Minibinder design against an anti-sigma F factor antagonist

The binder covers a mostly helical surface of the anti-sigma F factor antagonist, where serines and glycines lie among hydrophobic side chains and several charged groups. All structures and binding effects described here come from computation, not from measurement.

Target sequence: MDIATKTVNRNLIVNITGDIDHHSSDEIRNKIDKDIKRNNIKNIIFDFSNVSFMDSSGIGVIIGRYKLVEKQGGQVIACCIDGNIKRIFDVSGLSSILKTYKSCALALEALGGK

Starting binder, 86 residues: MTPRERFLERLEERAEKASEDEIVAVFLVLFFLGDLPAFLFFLRRMGEEQLRRLRRRFLRDMDFDPEEKRRLARAFEEVRREKRRR

Co-folded model of the target and the binder:
Amino acid sequence: MDIATKTVNRNLIVNITGDIDHHSSDEIRNKIDKDIKRNNIKNIIFDFSNVSFMDSSGIGVIIGRYKLVEKQGGQVIACCIDGNIKRIFDVSGLSSILKTYKSCALALEALGGK
Amino acid sequence: MTPRERFLERLEERAEKASEDEIVAVFLVLFFLGDLPAFLFFLRRMGEEQLRRLRRRFLRDMDFDPEEKRRLARAFEEVRREKRRR
Repeated sequence: MDIATKTVNRNLIVNITGDIDHHSSDEIRNKIDKDIKRNNIKNIIFDFSNVSFMDSSGIGVIIGRYKLVEKQGGQVIACCIDGNIKRIFDVSGLSSILKTYKSCALALEALGGK
Repeated sequence: MTPRERFLERLEERAEKASEDEIVAVFLVLFFLGDLPAFLFFLRRMGEEQLRRLRRRFLRDMDFDPEEKRRLARAFEEVRREKRRR
């Protein structure tokens, strides 16, 4: 599992490569939380284009970050959900809670409308 | 019908076909929404062994603050008491 982040204004784009599971979730959580503080982040965009597998541990990471930025008036957005990842989003009901986009470019456009 | 009611209707149907890990994800979202009646409704449908495994995964895998942990413990205990009364 590899994690890369990019800051665009107050938006943190999180690109995860590989599996999101119990073994990787702590590293993902720690990286995101550190970057939120360093860059005064308001919104998080999860880019799932390179994610091979995600289980309920991944759902927990997303919910935890949603709670964190919501307290500051921000939001969590997901992009590039397909394949096996789509199933856990749909079954869990998370797809009804988060705004989703086909690409991170579309997500940034939606946020940049202020 | 509200978006919440539509969500819950679809969720019940999908949970019947869901893996144990997917069921954990369902309960995480319900707990996050703060819908205690819905959370308890689905929790009551679990067998005692399923409840024990679910509780363990929640405490292991999730970033709950102390108030959330207390709410979780109360919900599981309420369901356990109800099962013992029957």

The binder's second helix runs across target Ser56, Ile59, Ile63, Ile88 and Val91, while a later loop reaches target Arg29 and Arg65. Residues belong to the binder unless marked as the target's. Each trial is compared with the baseline, the best design up to that point.

Trial 1. The binder with isoleucine in place of Asp61 and glutamate in place of Asp63 is predicted to bind more avidly than the starting design. On helix 4, Asp61 only grazes target His22 and Ser57, whereas Ile61 rests against target Ser56 and Ser57. In the following loop, the longer Glu63 keeps the salt bridges to target Arg29 and Arg65, and its backbone adds a hydrogen bond to target Lys67. Either replacement could be responsible, and both enter the baseline.

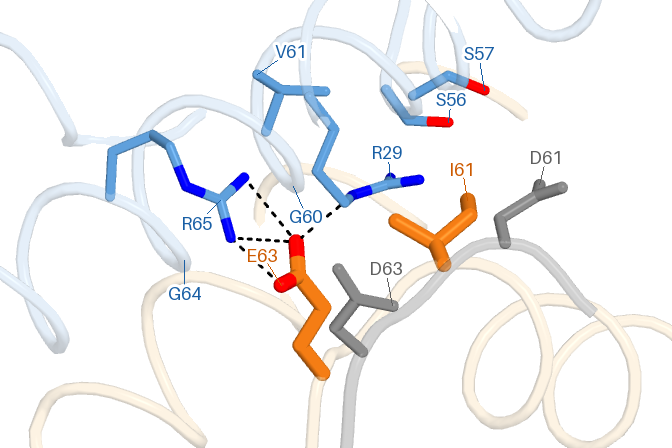
Isoleucine in place of Asp61 and glutamate in place of Asp63, old side chains gray and new ones orange, with target Arg29, Ser56, Ser57 and Arg65 in blue. Only one of the repeated predictions is pictured each time, with dashes for its possible hydrogen bonds; the discussion ignores those that don't recur across predictions.

Trial 2. Proline in place of Asp21 and aspartate in place of Glu68, added to the baseline, shift predicted binding sharply for the worse. Asp21, on helix 2, hydrogen-bonds to the side chain and backbone of target Ser56, which proline merely brushes. On helix 5, the shorter Asp68 loses the salt bridge to target Lys67. Both losses may matter, and the baseline stands.

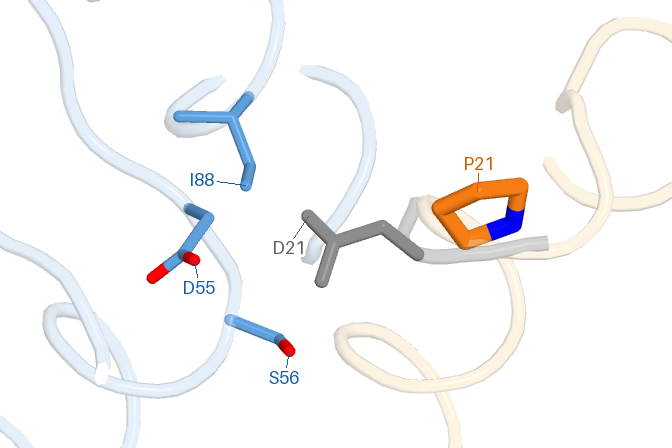
Proline in place of Asp21, with target Asp55, Ser56 and Ile88.

Trial 3. Tyrosine in place of Asp21 with threonine in place of Ala25 is a large predicted loss for binding. No reliable arrangement of the complex emerges, so the new contacts are unknown. Ala25 sits against target Ser56, Ile59 and Ile88 in the baseline, and added bulk there or at position 21 plausibly keeps helix 2 from seating.

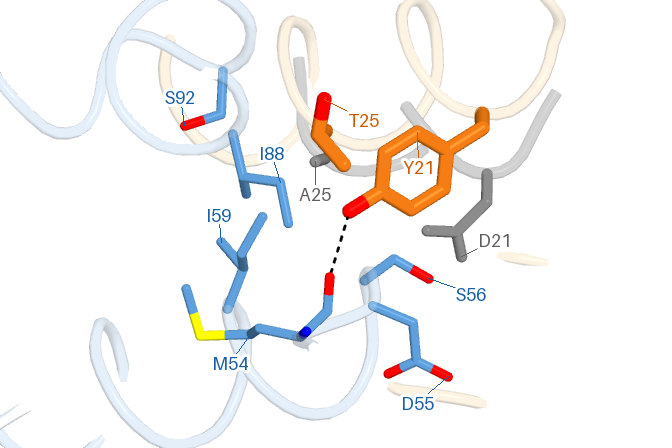
Tyrosine in place of Asp21 and threonine in place of Ala25, with target Asp55, Ser56, Ile59 and Ile88.

Trial 4. The computed verdict on arginine in place of Glu22 and leucine in place of Arg57 is greatly reduced binding. In the baseline, Glu22 forms a salt bridge with target Arg87, and Arg57 hydrogen-bonds to target Ser56. The variant cannot be placed on the target with confidence, but arginine would presumably face a like charge, and leucine's side chain cannot hydrogen-bond.

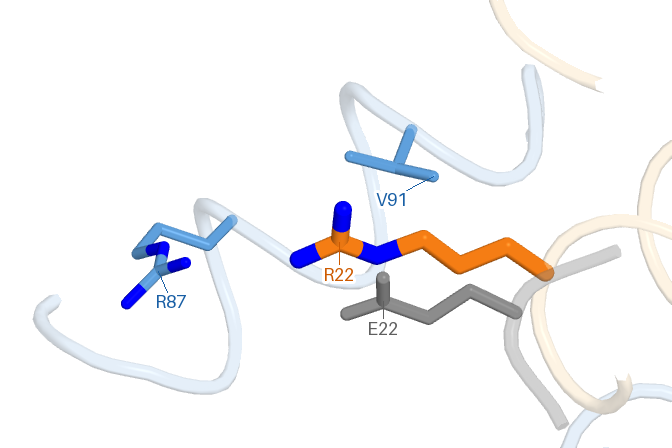
Arginine in place of Glu22, with target Arg87 and Val91.

Trial 5. With methionine in place of Ile61 and glycine in place of Glu63, modelled binding appears diminished. Methionine makes only glancing contact with target Ser56, where isoleucine sits closely. Glycine gives up the salt bridges to target Arg29 and Arg65 and may also loosen the loop.

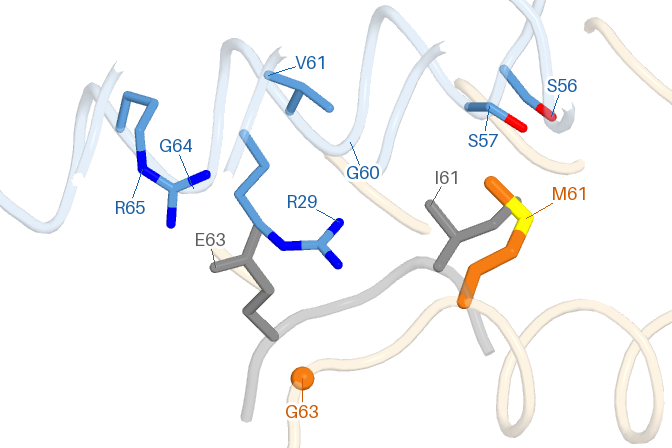
Methionine in place of Ile61 and glycine in place of Glu63, with target Arg29, Ser56, Ser57 and Arg65.

Trial 6. The binder with glutamate in place of Asp21 and arginine in place of Ala25 is expected to bind far less avidly than the baseline. Glutamate preserves the hydrogen bonds to target Ser56. Arg25 reaches the backbone of target Met54 but leaves target Ile88, and helix 1 loses hydrogen bonds to target Arg87 and Val91. This suggests that the large arginine displaces the binder, although its effect is not isolated.

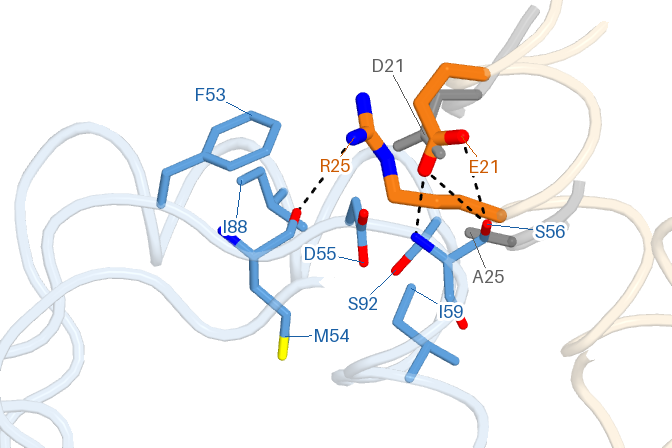
Glutamate in place of Asp21 and arginine in place of Ala25, with target Met54, Asp55, Ser56 and Ile59.

Trial 7. Leucine in place of Asp21 and proline in place of Phe32 give the baseline a strongly unfavorable shift in predicted binding. The modelled complex is too uncertain to read. Leucine lacks the carboxylate that engages target Ser56, while proline removes the ring lying against target Ile63, Tyr66, Lys67 and Ile97 and may distort helix 2.

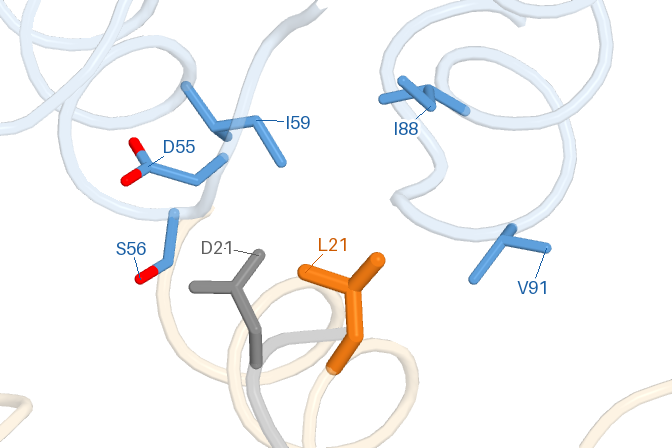
Leucine in place of Asp21, with target Asp55, Ser56 and Ile59.

Trial 8. Glutamate in place of Ala18 with asparagine in place of Ala25 is a heavy loss for computed binding. Position 18, in a loop, stays at the fringe near target Val91. Asn25 trades target Ile88 for target Ser92, and Asp21 loses contact with target Asp55. A larger, polar side chain probably fits this partly hydrophobic spot poorly, though Glu18 may contribute.

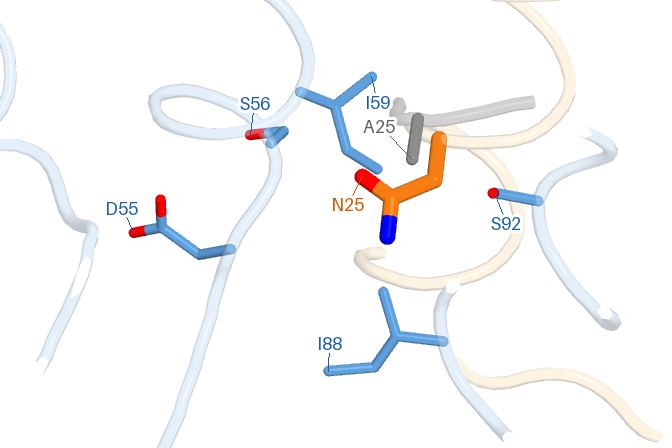
Asparagine in place of Ala25, with target Ser56, Ile59, Ile88 and Ser92.

Trial 9. The verdict on lysine in place of both Leu33 and Arg60 is improved predicted binding. Lys33 lies against target Ile97 as leucine does, presumably through the hydrocarbon part of its side chain. Lys60 gives up a marginal contact with target His22. The contacts do not explain the improvement, but both replacements are carried forward.

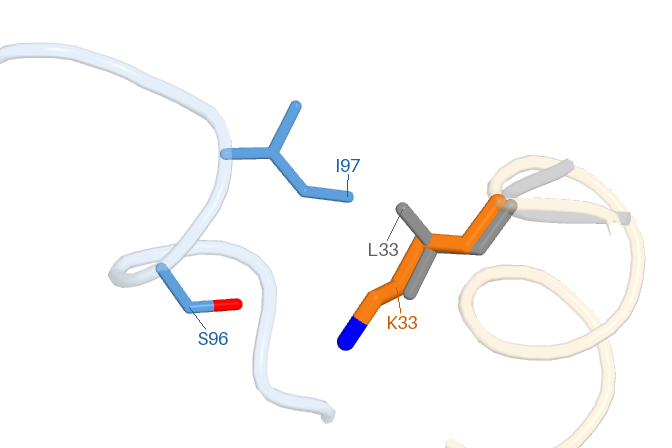
Lysine in place of Leu33, with target Ser96 and Ile97.

Trial 10. With proline in place of Val24 and aspartate in place of Glu63, predicted binding appears weaker. Pro24 still touches target Ser56, but the hydrogen bonds from the Asp21 side chain to that serine give way to bonds from the binder's backbone. Asp63 pairs with target Arg29 but no longer with target Arg65. Either a disturbed helix or the shorter acid could account for the decline.

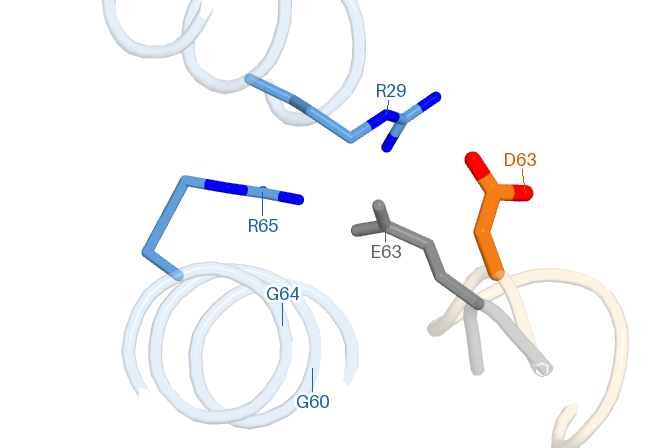
Aspartate in place of Glu63, with target Arg29 and Arg65.

Trial 11. The binder with valine in place of Asp21 and asparagine in place of Arg57 should, by prediction, bind much less avidly than the baseline. Valine contacts target Asp55, Ile59 and Ile88, and Asn57 finds no lasting partner. Neither position now hydrogen-bonds to target Ser56, and the new hydrophobic contact apparently does not compensate.

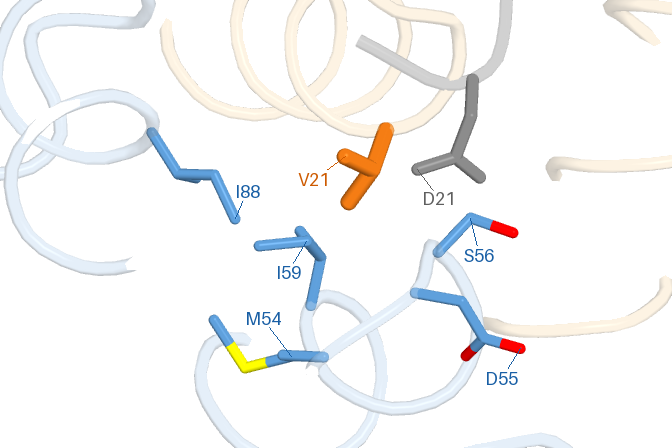
Valine in place of Asp21, with target Asp55, Ser56, Ile59 and Ile88.

Trial 12. Histidine in place of Asp21 and serine in place of Ala25, set into the baseline, shift computed binding very unfavorably. Histidine stays against target Asp55 without hydrogen-bonding to target Ser56. Serine, though only a little larger than alanine, just skims target Ser56 and Ile59. This end of helix 2 seems less well seated.

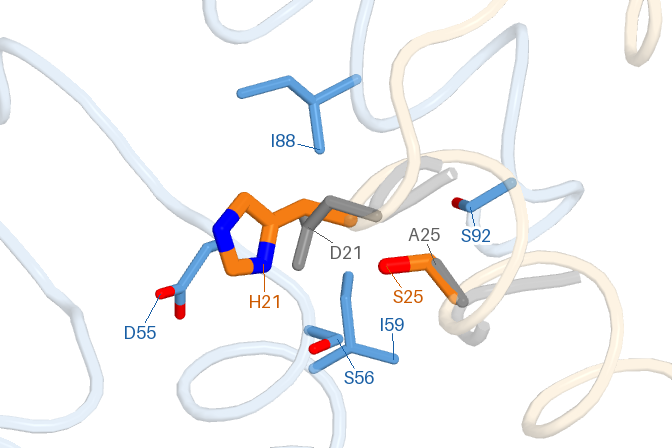
Histidine in place of Asp21 and serine in place of Ala25, with target Asp55, Ser56, Ile59 and Ser92.

Trial 13. Lysine in place of Arg45 with alanine in place of Glu78 is predicted to be roughly binding-neutral. These positions, on helices 3 and 5, make no sustained contact with the target before or after. Arg14 loses its hydrogen bond to the backbone of target Val91 at little apparent cost. Neither replacement is kept.

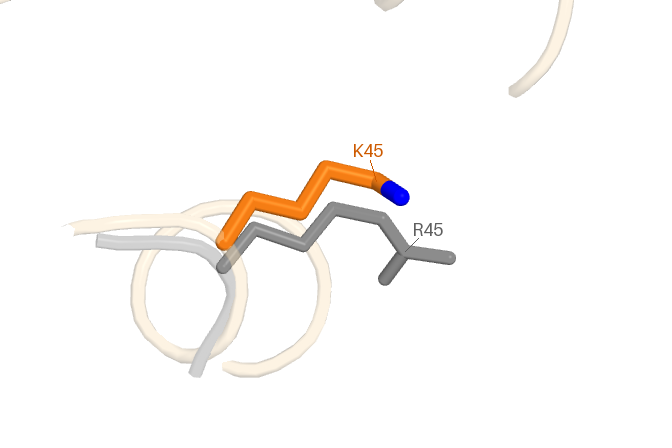
Lysine in place of Arg45, with no target residue near enough to draw.

Trial 14. The computed verdict on alanine in place of both Phe32 and Arg57 is essentially unchanged binding. Ala32 retains target Ile63 but loses target Tyr66, Lys67 and Ile97, and Ala57 drops the hydrogen bond to target Ser56. Those contacts may be dispensable, or offset as Lys33 meets target Ser96 and Glu63 settles against target Arg29. The baseline is retained.

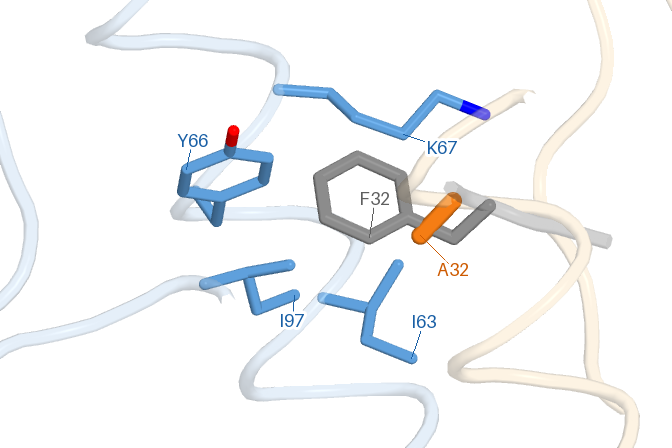
Alanine in place of Phe32, with target Ile63, Tyr66, Lys67 and Ile97.

Trial 15. With arginine in place of Lys33 and alanine in place of Glu68, modelled binding appears reduced. Arg33 keeps the contact with target Ile97. Ala68 forfeits the salt bridge to target Lys67, which Asp65 takes over, and Glu63 loses its pairing with target Arg29 and Arg65. A rearranged acidic loop is a plausible cause.

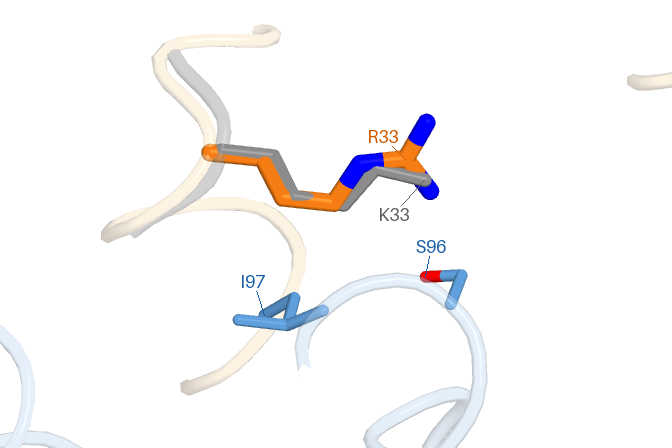
Arginine in place of Lys33, with target Ser96 and Ile97.

Trial 16. The binder with arginine in place of Leu40 and alanine in place of Arg57 is expected to bind less avidly than the baseline. Position 40, on helix 3, has no stable target contact in either form. Ala57 again loses the hydrogen bond to target Ser56, and Met62 leaves target Ile63. Because Ala57 is tolerated in trial 14, suspicion falls on Arg40, perhaps through the binder's own packing.

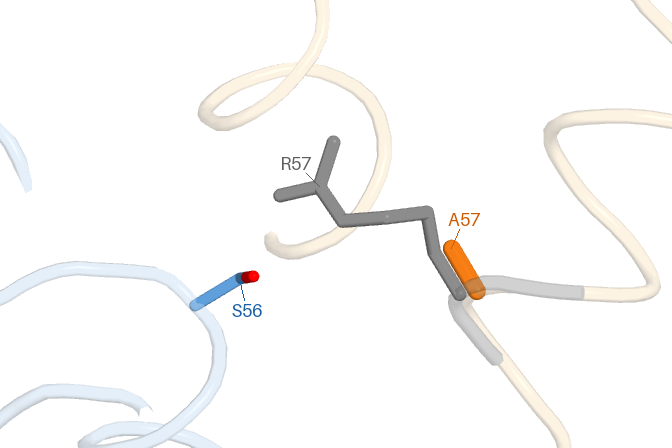
Alanine in place of Arg57, with target Ser56.

Trial 17. Threonine in place of Asp21 and tryptophan in place of Glu22 shift the baseline's predicted binding steeply downward. Threonine hydrogen-bonds to the backbone of target Ser56 but not to its side chain. Tryptophan spreads over target Arg87, Ile88 and Val91 at the expense of the salt bridge. Broader coverage seems a poor exchange for these polar contacts.

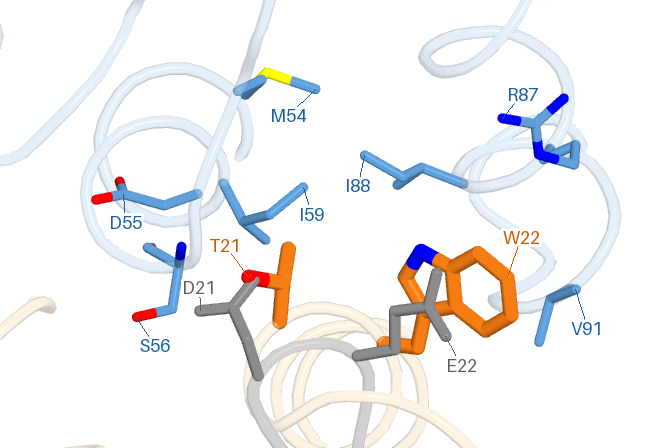
Threonine in place of Asp21 and tryptophan in place of Glu22, with target Ser56, Arg87, Ile88 and Val91.

Trial 18. Glutamine in place of Leu28 with leucine in place of Phe42 is a predicted gain for binding. On helix 2, Gln28 keeps leucine's contacts with target Ser56 and Ile59 and adds a hydrogen bond to that serine's backbone. Arg57 gains a hydrogen bond to target Ser57, while Ala25 draws away from target Ser56 and Ile59. Position 42, on helix 3, stays off the interface. The new hydrogen bonds are a likely explanation, though Leu42 could act indirectly, and both replacements are kept.

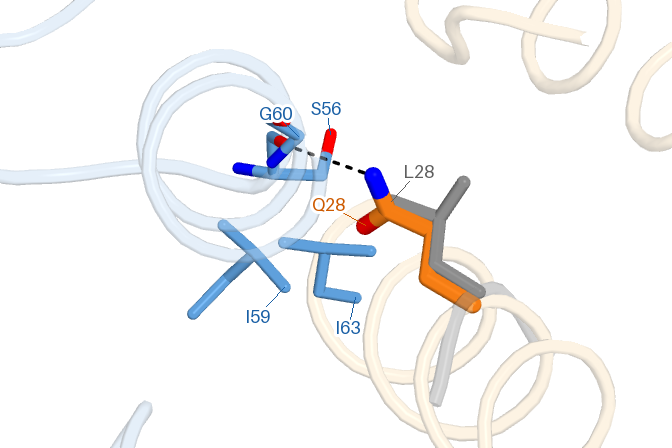
Glutamine in place of Leu28, with target Ser56, Ile59, Gly60 and Ile63.

The best design overall comes from trial 18 and carries Gln28, Lys33, Leu42, Lys60, Ile61 and Glu63. Its interface is confidently modelled, and it is predicted to bind far better than the start.

Final sequence: MTPRERFLERLEERAEKASEDEIVAVFQVLFFKGDLPAFLFLLRRMGEEQLRRLRRRFLKIMEFDPEEKRRLARAFEEVRREKRRR

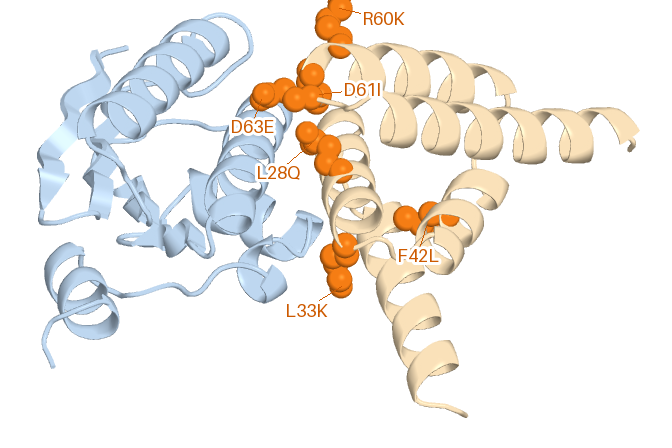
The final complex, target pale blue and binder pale orange, with side chains that differ from the start as orange spheres.

The predictions favor a binder that surrounds target Ser56 with hydrogen bonds and close packing, and meets the target's basic residues with acids. Since replacements come in pairs, each position's role is an inference. The strongest pattern is aspartate at 21 and a small alanine at 25: every trial altering either fares far worse, even though Asp21 lies near the like charge of target Asp55. Glutamine at 28 and isoleucine at 61 belong to favorable pairs at the same patch. Glutamate is favored at 22 for target Arg87, at 63 for target Arg29 and Arg65, and at 68 for target Lys67. Val26 and Val29 supply hydrophobic contact but are untested, while Phe32 and Arg57 look more negotiable than their contacts suggest. The predictions argue against proline in helix 2, larger or polar side chains at 25, a positive charge at 22 or 40, and shortening or removing the acids that form salt bridges.